# A three-helix minibinder for ribosomal protein bS20

The target is bS20 from Alphaproteobacteria, a protein of the small ribosomal subunit. The site runs along its helices, where hydrophobic side chains lie among many lysines and arginines. The binder is an 83-residue minibinder with three helices.

Target sequence: MANIASAKKRIRSSNKRTAINKNRISAMRTYVKNVEEAISKGKKKEAVEALRLSESHMMVSASKGKANKKAMSRKVSRLNKRIKEIKN

Starting design: SLEDYIELMYALVILFARFAAASDDPDEIKEMFEYISELLDDHYNEEMEKEKDDEEKAKRIKSTYIESAESLTEIYIMEISAQ

Predicted complex (target, then binder):
Amino acid sequence: MANIASAKKRIRSSNKRTAINKNRISAMRTYVKNVEEAISKGKKKEAVEALRLSESHMMVSASKGKANKKAMSRKVSRLNKRIKEIKN
Amino acid sequence: SLEDYIELMYALVILFARFAAASDDPDEIKEMFEYISELLDDHYNEEMEKEKDDEEKAKRIKSTYIESAESLTEIYIMEISAQ
């Protein structure tokens, strides 16, 4: 009885964390769809703004103390430069 | 258009980079990595089907996919190593 209650408690905790992760993932899928739509409609300024809003929201929720912040910033900057250099 | 495809591929990698940098849960990062990887594959296949008869565009579609997929994987490995 006590062992079963403890197992049920652990299962409930895991389900709560999974639900929170689903909310972040669902929000991100929405950001992705918004960027896809903006680009396909040729609304480059709206696509850039959607990327900027996703960054602002993610920075508010961001993990603290990650060692790779500078390396990540450089990679993101390089990719943004590639987008700006699109010429055809 | 090819320009739209290229912009989208790099934008998807940027979105993943920001999501992973903001996460402290490697399972969440893995799920998003798989999702974005699938989108890269889908957009590559769609764009290649449109442009396969244009050799120069097909080369550009493939090189963009390779760069995007490599960048996505590098970011993923970097972020899970930091966990």
């Amino acid at each position: 009885m006590a062992n079963i209650a403890s197992a049920k408690k652990r299962i409930r905790s895991s389900n709560k964390r999974t639900a929170i992760n689903k909310n972040r993932i669902s929000a991100m899928r929405t950001y992705v769809k918004n960027v896809e739509e903006a680009i396909s409609k040729g609304k480059k300024k709206e696509a850039v703004e959607a990327l900027r809003l996703s960054e602002s929201h993610m920075m508010v929720s961001a993990s603290k103390g990650k060692a790779n912040k500078k390396a990540m910033s450089r990679k993101v900057s390089r990719l943004n430069k590639r987008i700006k250099e699109i010429k055809n | 258009s090819l320009e739209d495809y290229i912009e989208l591929m790099y934008a998807l990698v940027i979105l993943f980079a920001r999501f992973a940098a903001a996460s402290d849960d490697p399972d969440e990062i893995k799920e998003m990595f798989e999702y974005i990887s699938e989108l890269l594959d889908d957009h590559y296949n769609e764009e290649m089907e449109k442009e396969k008869d244009d050799e120069e565009k097909a080369k550009r579609i493939k090189s963009t996919y390779i760069e995007s997929a490599e960048s996505l994987t590098e970011i993923y490995i970097m972020e899970i190593s930091a966990q």

All structures here are computed, and each change in binding is a model's estimate for that variant, with nothing measured. Each mutant is made from the current lead, initially the starting design, and compared with it. Mutations are always in the binder.

## Helix 1 and the turn into helix 2

The first mutant combines I14M and E28W, and predicted binding is far weaker, so the starting design remains the lead. In that design, binder Ile14 rests against target Val76, Leu79 and Asn80, while binder Glu28 touches target Ile25 and forms a salt bridge with target Arg24. The mutant cannot be placed reliably on the target, so its contacts are unknown. Either a more flexible chain at 14 or a bulky ring replacing the charge at 28 could be responsible.

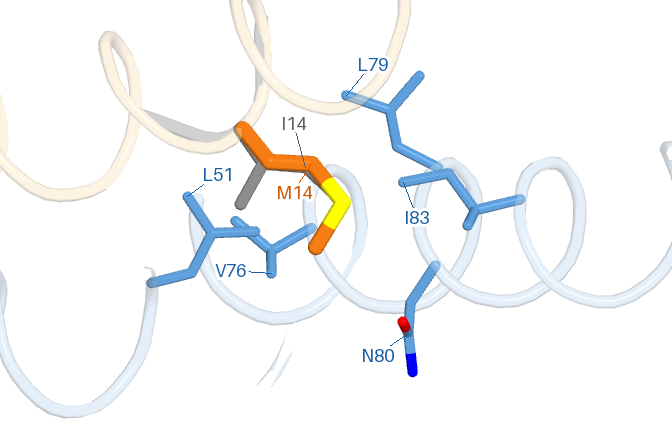
I14M near target Val76, Leu79 and Asn80, with the old side chain in gray, the new one in orange and target residues in blue. Throughout, dashed lines are the polar contacts of just the one model drawn; the discussion ignores those that don't recur across predictions.

With A22G and D25N, predicted affinity rises, and this mutant becomes the current lead. Binder Ala22, at the end of helix 1, touches target Met58 and Ala62, whereas Gly22 makes a backbone hydrogen bond to target Arg24. In the binder's loop, Asp25 hydrogen-bonds to target Asn21, while Asn25 reaches the backbone of target Thr18 and Ala19. Binder Arg18 also loses contact with target Met58. Glycine's flexibility and asparagine's ability to donate hydrogen bonds may help the turn settle, but their contributions cannot be separated.

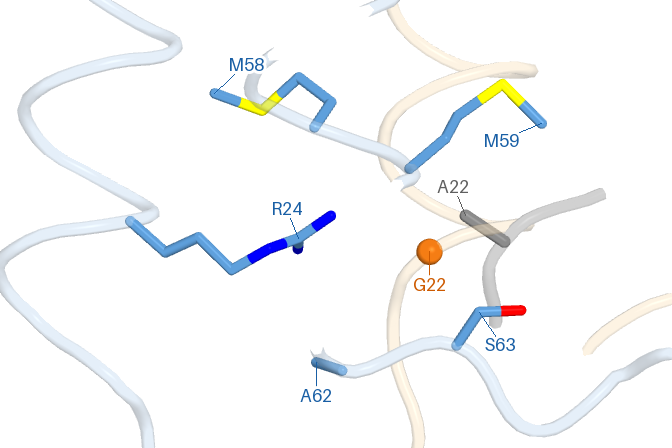
A22G with target Arg24, Met58 and Ala62.

## The rim of the interface

E7A leaves predicted affinity about level and is not kept. Binder Glu7, early in helix 1, lies against target Ile39 and Ile83; alanine only grazes these and target Ile86. Meanwhile, binder Leu12 and Leu15 gain contacts with target Val32 and Tyr31, respectively. Glutamate appears to offer little net benefit beside this hydrophobic patch.

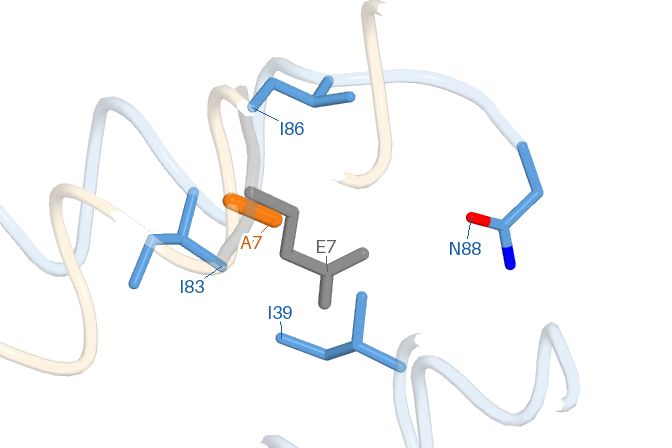
E7A with target Ile39, Ile83 and Ile86.

The predicted effect of E34Q with E74A is neutral, and the lead stands. Binder position 34, in helix 2, has no lasting target contact as either residue. In helix 3, Ala74 gives up the salt bridge that Glu74 makes with target Lys75. That pairing seems dispensable, perhaps because water competes for exposed charges.

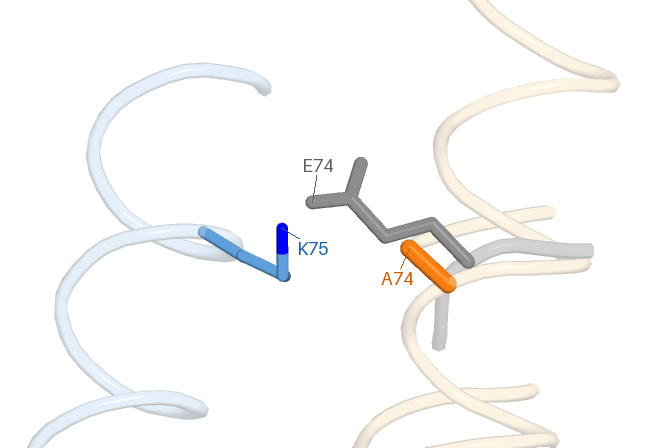
E74A beside target Lys75.

Pairing E31Q with A82Y also gives much the same predicted binding, so neither is retained. Binder Gln31, in helix 2, loses the glutamate's salt bridge to target Arg29 and only brushes target Ile20 and Ile25. At the end of helix 3, Tyr82 lies against target Asn68, which alanine hardly reaches. These changes may offset each other, or both may matter little.

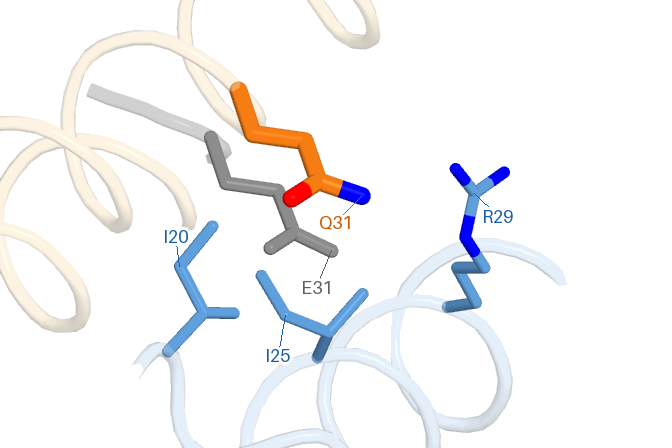
E31Q with target Ile20, Ile25 and Arg29.

E67Y and M78Y, both in helix 3, produce no clear change in predicted affinity and are set aside. Binder Tyr67 replaces a salt bridge to target Arg82 with a hydrogen bond and adds contact with target Leu79. Binder Met78 touches target Met72 and Lys75, while Tyr78 touches Ala71 and Met72. The rings are accommodated but seem merely to exchange one set of contacts for another.

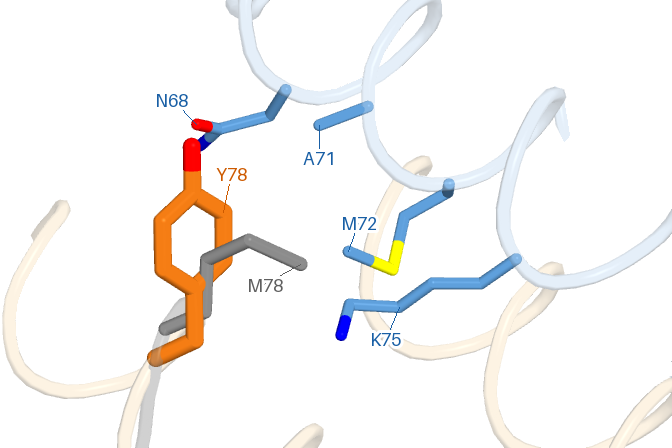
M78Y with target Ala71, Met72 and Lys75.

## The loop and the face of helix 1

For N25L with E34R, the predicted effect is strongly negative, and the mutant is dropped. The model finds no dependable binding arrangement, so any explanation is tentative. Leucine's side chain cannot make the hydrogen bonds that binder Asn25 offers the backbone of target Thr18 and Ala19. Binder Glu34 has no stable target contact, but reversing its charge could be unfavorable near so basic a protein.

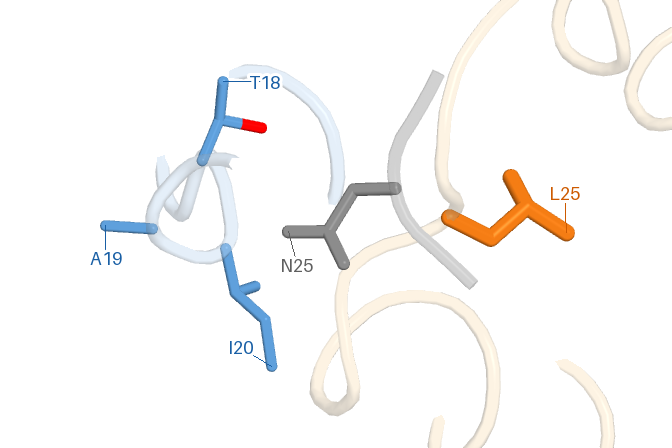
N25L, laid onto the earlier design's pose, near target Thr18, Ala19 and Ile20.

R18Q makes predicted binding far stronger and becomes the current lead. Binder Arg18, in helix 1, forms a salt bridge with target Glu55 and a hydrogen bond to the backbone of target Leu51. Gln18 keeps the latter, adds hydrogen bonds to target Ser54 and the Glu55 backbone, and nestles against target Ser54, Glu55 and Met59. Binder Ile14 loses contact with target Val76. The shorter, neutral amide can both donate and accept hydrogen bonds, and it probably fits this spot well enough to outweigh the lost salt bridge.

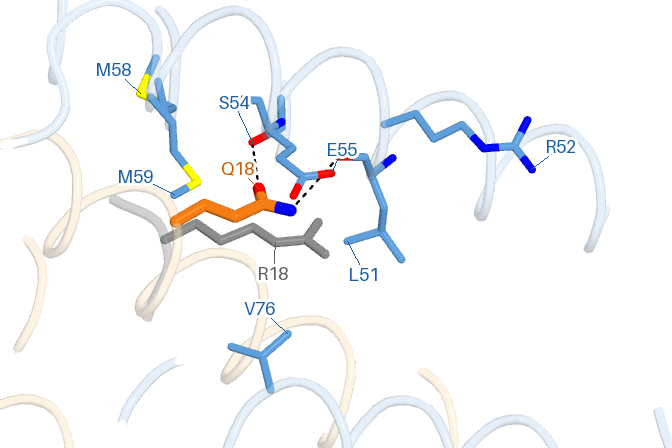
R18Q with target Leu51, Ser54, Glu55 and Met59.

Predicted affinity rises with E7M and S71D, and both are carried forward. In the preceding lead, binder Glu7 touches target Ile39 and Ile83 and pairs with target Lys44. Met7 gives up the charge pairing but contacts all of these, plus target Ile86. In helix 3, binder Ser71 scarcely reaches target Leu79, whereas Asp71 forms a salt bridge with target Lys75. Binder Tyr10 also gains contact with target Ile86, though some contacts elsewhere disappear. Better hydrophobic coverage and the new charge pair are both plausible causes, and no mutant separates them.

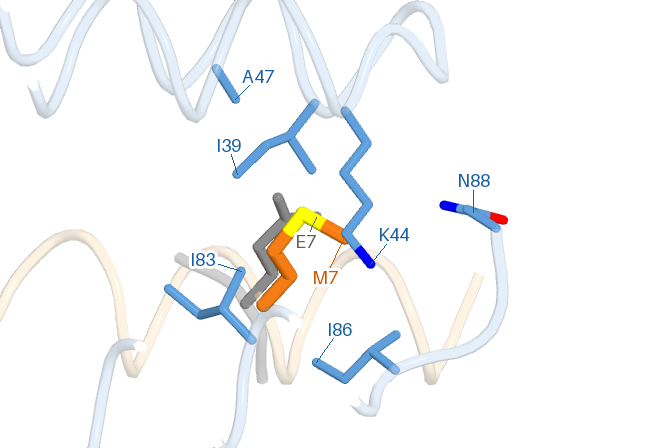
E7M with target Ile39, Lys44, Ile83 and Ile86.

## Helix 3 and helix 1

E55A has a neutral predicted effect and is not adopted. Binder position 55, in helix 3, makes no sustained target contact with either side chain, which probably explains the indifference.

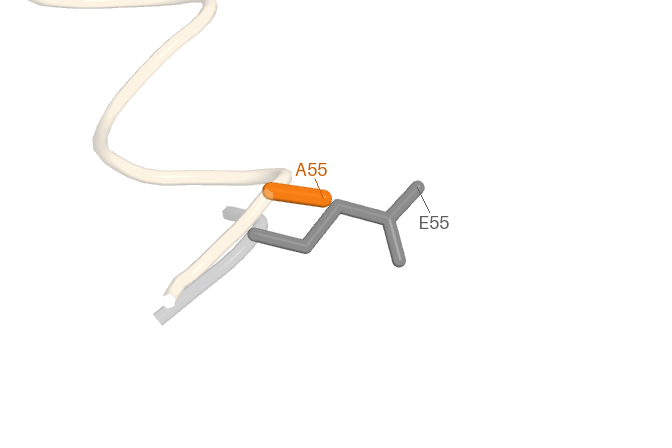
E55A, with no target residue close enough to be drawn.

With D4Q and S68A, predicted binding is about the same, and the lead is unchanged. Near the start of helix 1, binder Gln4 keeps the aspartate's contact with target Ile39 and adds a hydrogen bond to its backbone, while binder Tyr10 loses contact with target Ile86. Binder position 68, in helix 3, has no regular partner before or after. A hydrogen bond at this edge may be too exposed to add much.

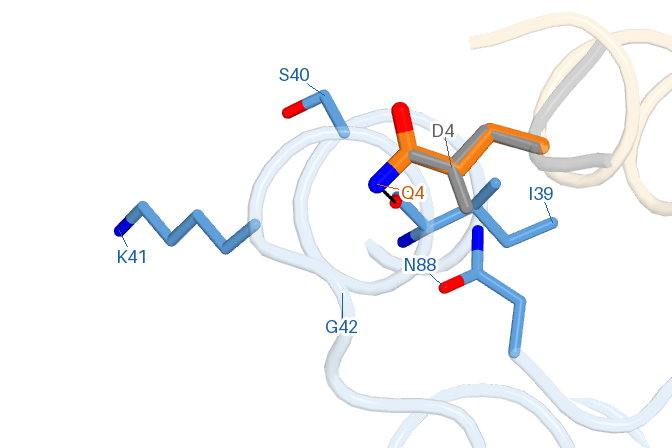
D4Q with target Ile39, Ser40 and Lys41.

Predicted affinity falls with the reversal Q18R, so glutamine stays. Binder Arg18 recovers its salt bridge with target Glu55 and keeps the bond to the target Leu51 backbone. It loses the hydrogen bonds to target Ser54 and the Glu55 backbone, along with the contact with target Met59. Binder Gly22 also loses its bond to target Arg24. This supports the inference that the amide's fit matters more here than pairing opposite charges.

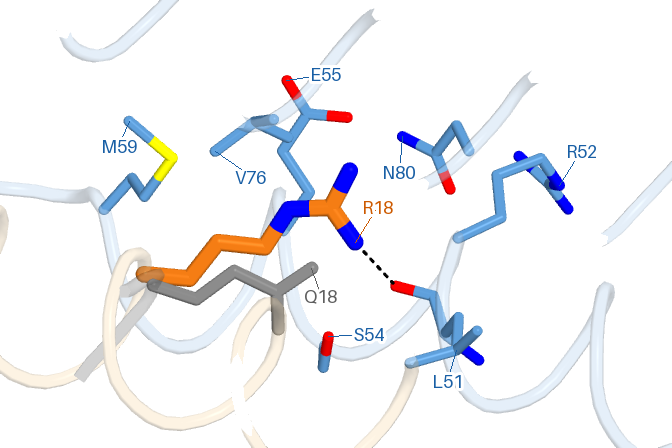
Q18R with target Leu51, Ser54, Glu55 and Met59.

A11E makes predicted binding far weaker and is discarded. Binder Ala11, in the middle of helix 1, sits against target Leu51. Glu11 instead meets target Val48 and Ile83, whose hydrophobic side chains offer its charge no partner. Binder Gln18 loses its hydrogen bonds to target Ser54 and the Leu51 backbone, and binder Tyr10 parts from target Ile86. The larger, charged residue probably is costly to bury and disturbs the seating of the helix; a new salt bridge between binder Asp71 and target Arg82 does not make up for it.

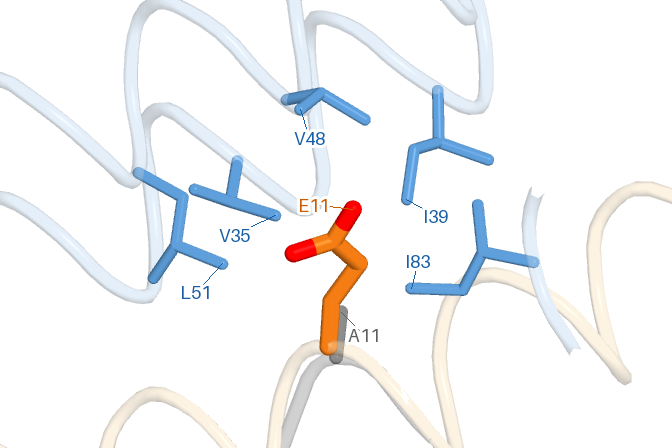
A11E among target Val35, Ile39, Val48, Leu51 and Ile83.

## The flanks of the site

D4Q returns with T73N, and predicted affinity holds level, so neither is kept. Binder Gln4 again adds a hydrogen bond to the backbone of target Ile39, while binder position 73, in helix 3, has no persistent contact either way. With two different partner mutations, that extra bond brings no evident gain.

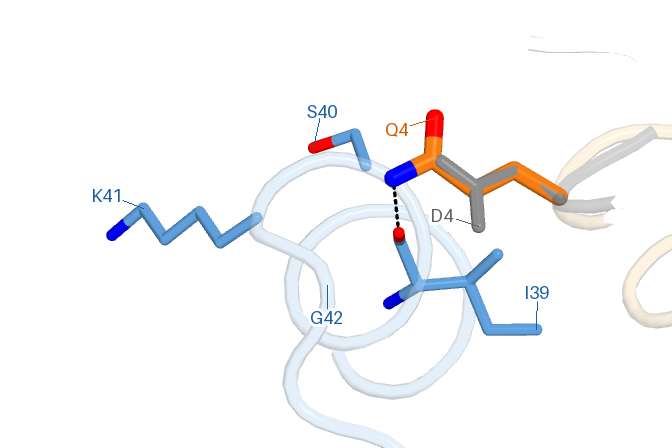
D4Q beside target Ile39, Ser40, Lys41 and Gly42.

The predicted effect of E67L is neutral, and the lead keeps glutamate. Binder Leu67 loses the salt bridge to target Arg82 and hardly reaches that residue. Binder Asp71 pairs with target Arg82 instead, so the neighboring acid may cover for the loss.

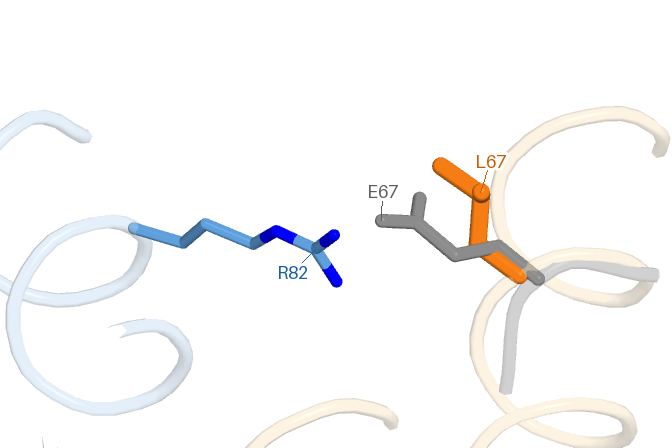
E67L beside target Arg82.

P26G with I36Y, both in helix 2, leaves predicted binding much as it is and is not taken forward. Binder position 26 has no stable target contact in either form. Binder Ile36 only skims target Val32, whereas Tyr36 lies against both Met28 and Val32. Binder Leu12 and Leu39 also reach target Val32, but binder Tyr35 loses it. The mutant may mostly redistribute packing over an already covered surface.

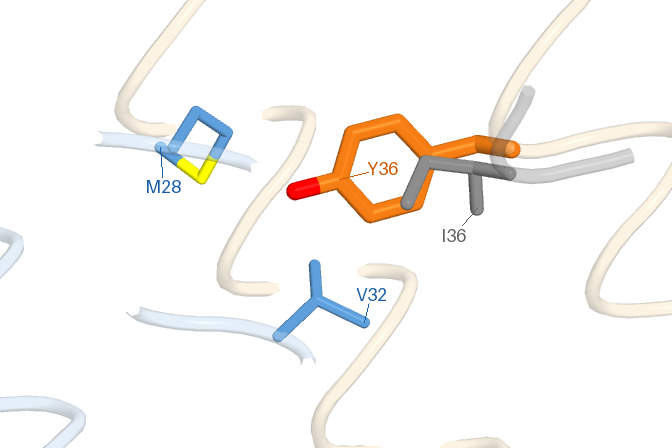
I36Y with target Met28 and Val32.

Y35E gives no clear shift in predicted affinity and does not replace the lead. Binder Tyr35, in helix 2, rests on target Arg29 and Val32; Glu35 trades this for a salt bridge with Arg29. Binder Glu28 and Glu31 lose contact with target Ile25, while binder Leu12 picks up target Val32. The gains and losses appear to balance.

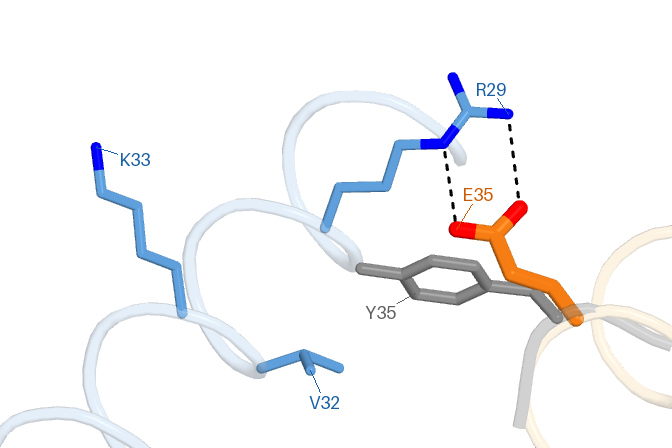
Y35E with target Arg29, Val32 and Lys33.

## The whole interface

The best design overall carries E7M, R18Q, A22G, D25N and S71D. Its predicted binding is far stronger than that of the starting design, and its interface is modelled with confidence.

Final design: SLEDYIMLMYALVILFAQFAAGSDNPDEIKEMFEYISELLDDHYNEEMEKEKDDEEKAKRIKSTYIESAEDLTEIYIMEISAQ

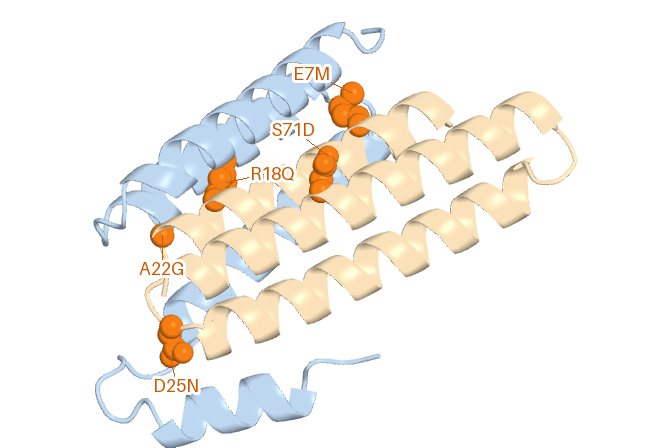
The final complex, with the target in pale blue, the binder in pale orange and side chains that differ from the start as orange spheres.

The predictions favor a binder whose helix 1 covers the target's hydrophobic surface. Binder Tyr10, Ile14, Leu15 and Phe19 together meet target Met28, Val32, Val35, Leu51, Met58, Leu79 and Ile83, although none is tested alone. The clearest preferences are a small, nonpolar residue at binder position 11, against target Leu51, and glutamine at binder position 18, bonding to target Ser54 and the nearby backbone.

Two further changes are favored as pairs. Binder Gly22 and Asn25 provide a flexible, hydrogen-bonding turn near target Thr18 and Arg24. Binder Met7 and Asp71 provide a long hydrophobic chain over target Ile39, Ile83 and Ile86, and an acid facing target Lys75.

The predictions argue against glutamate at binder position 11, arginine at 18, and the combinations I14M with E28W and N25L with E34R. Extra aromatic rings, hydrogen bonds or rearranged salt bridges around the rim mostly leave predicted affinity where it is.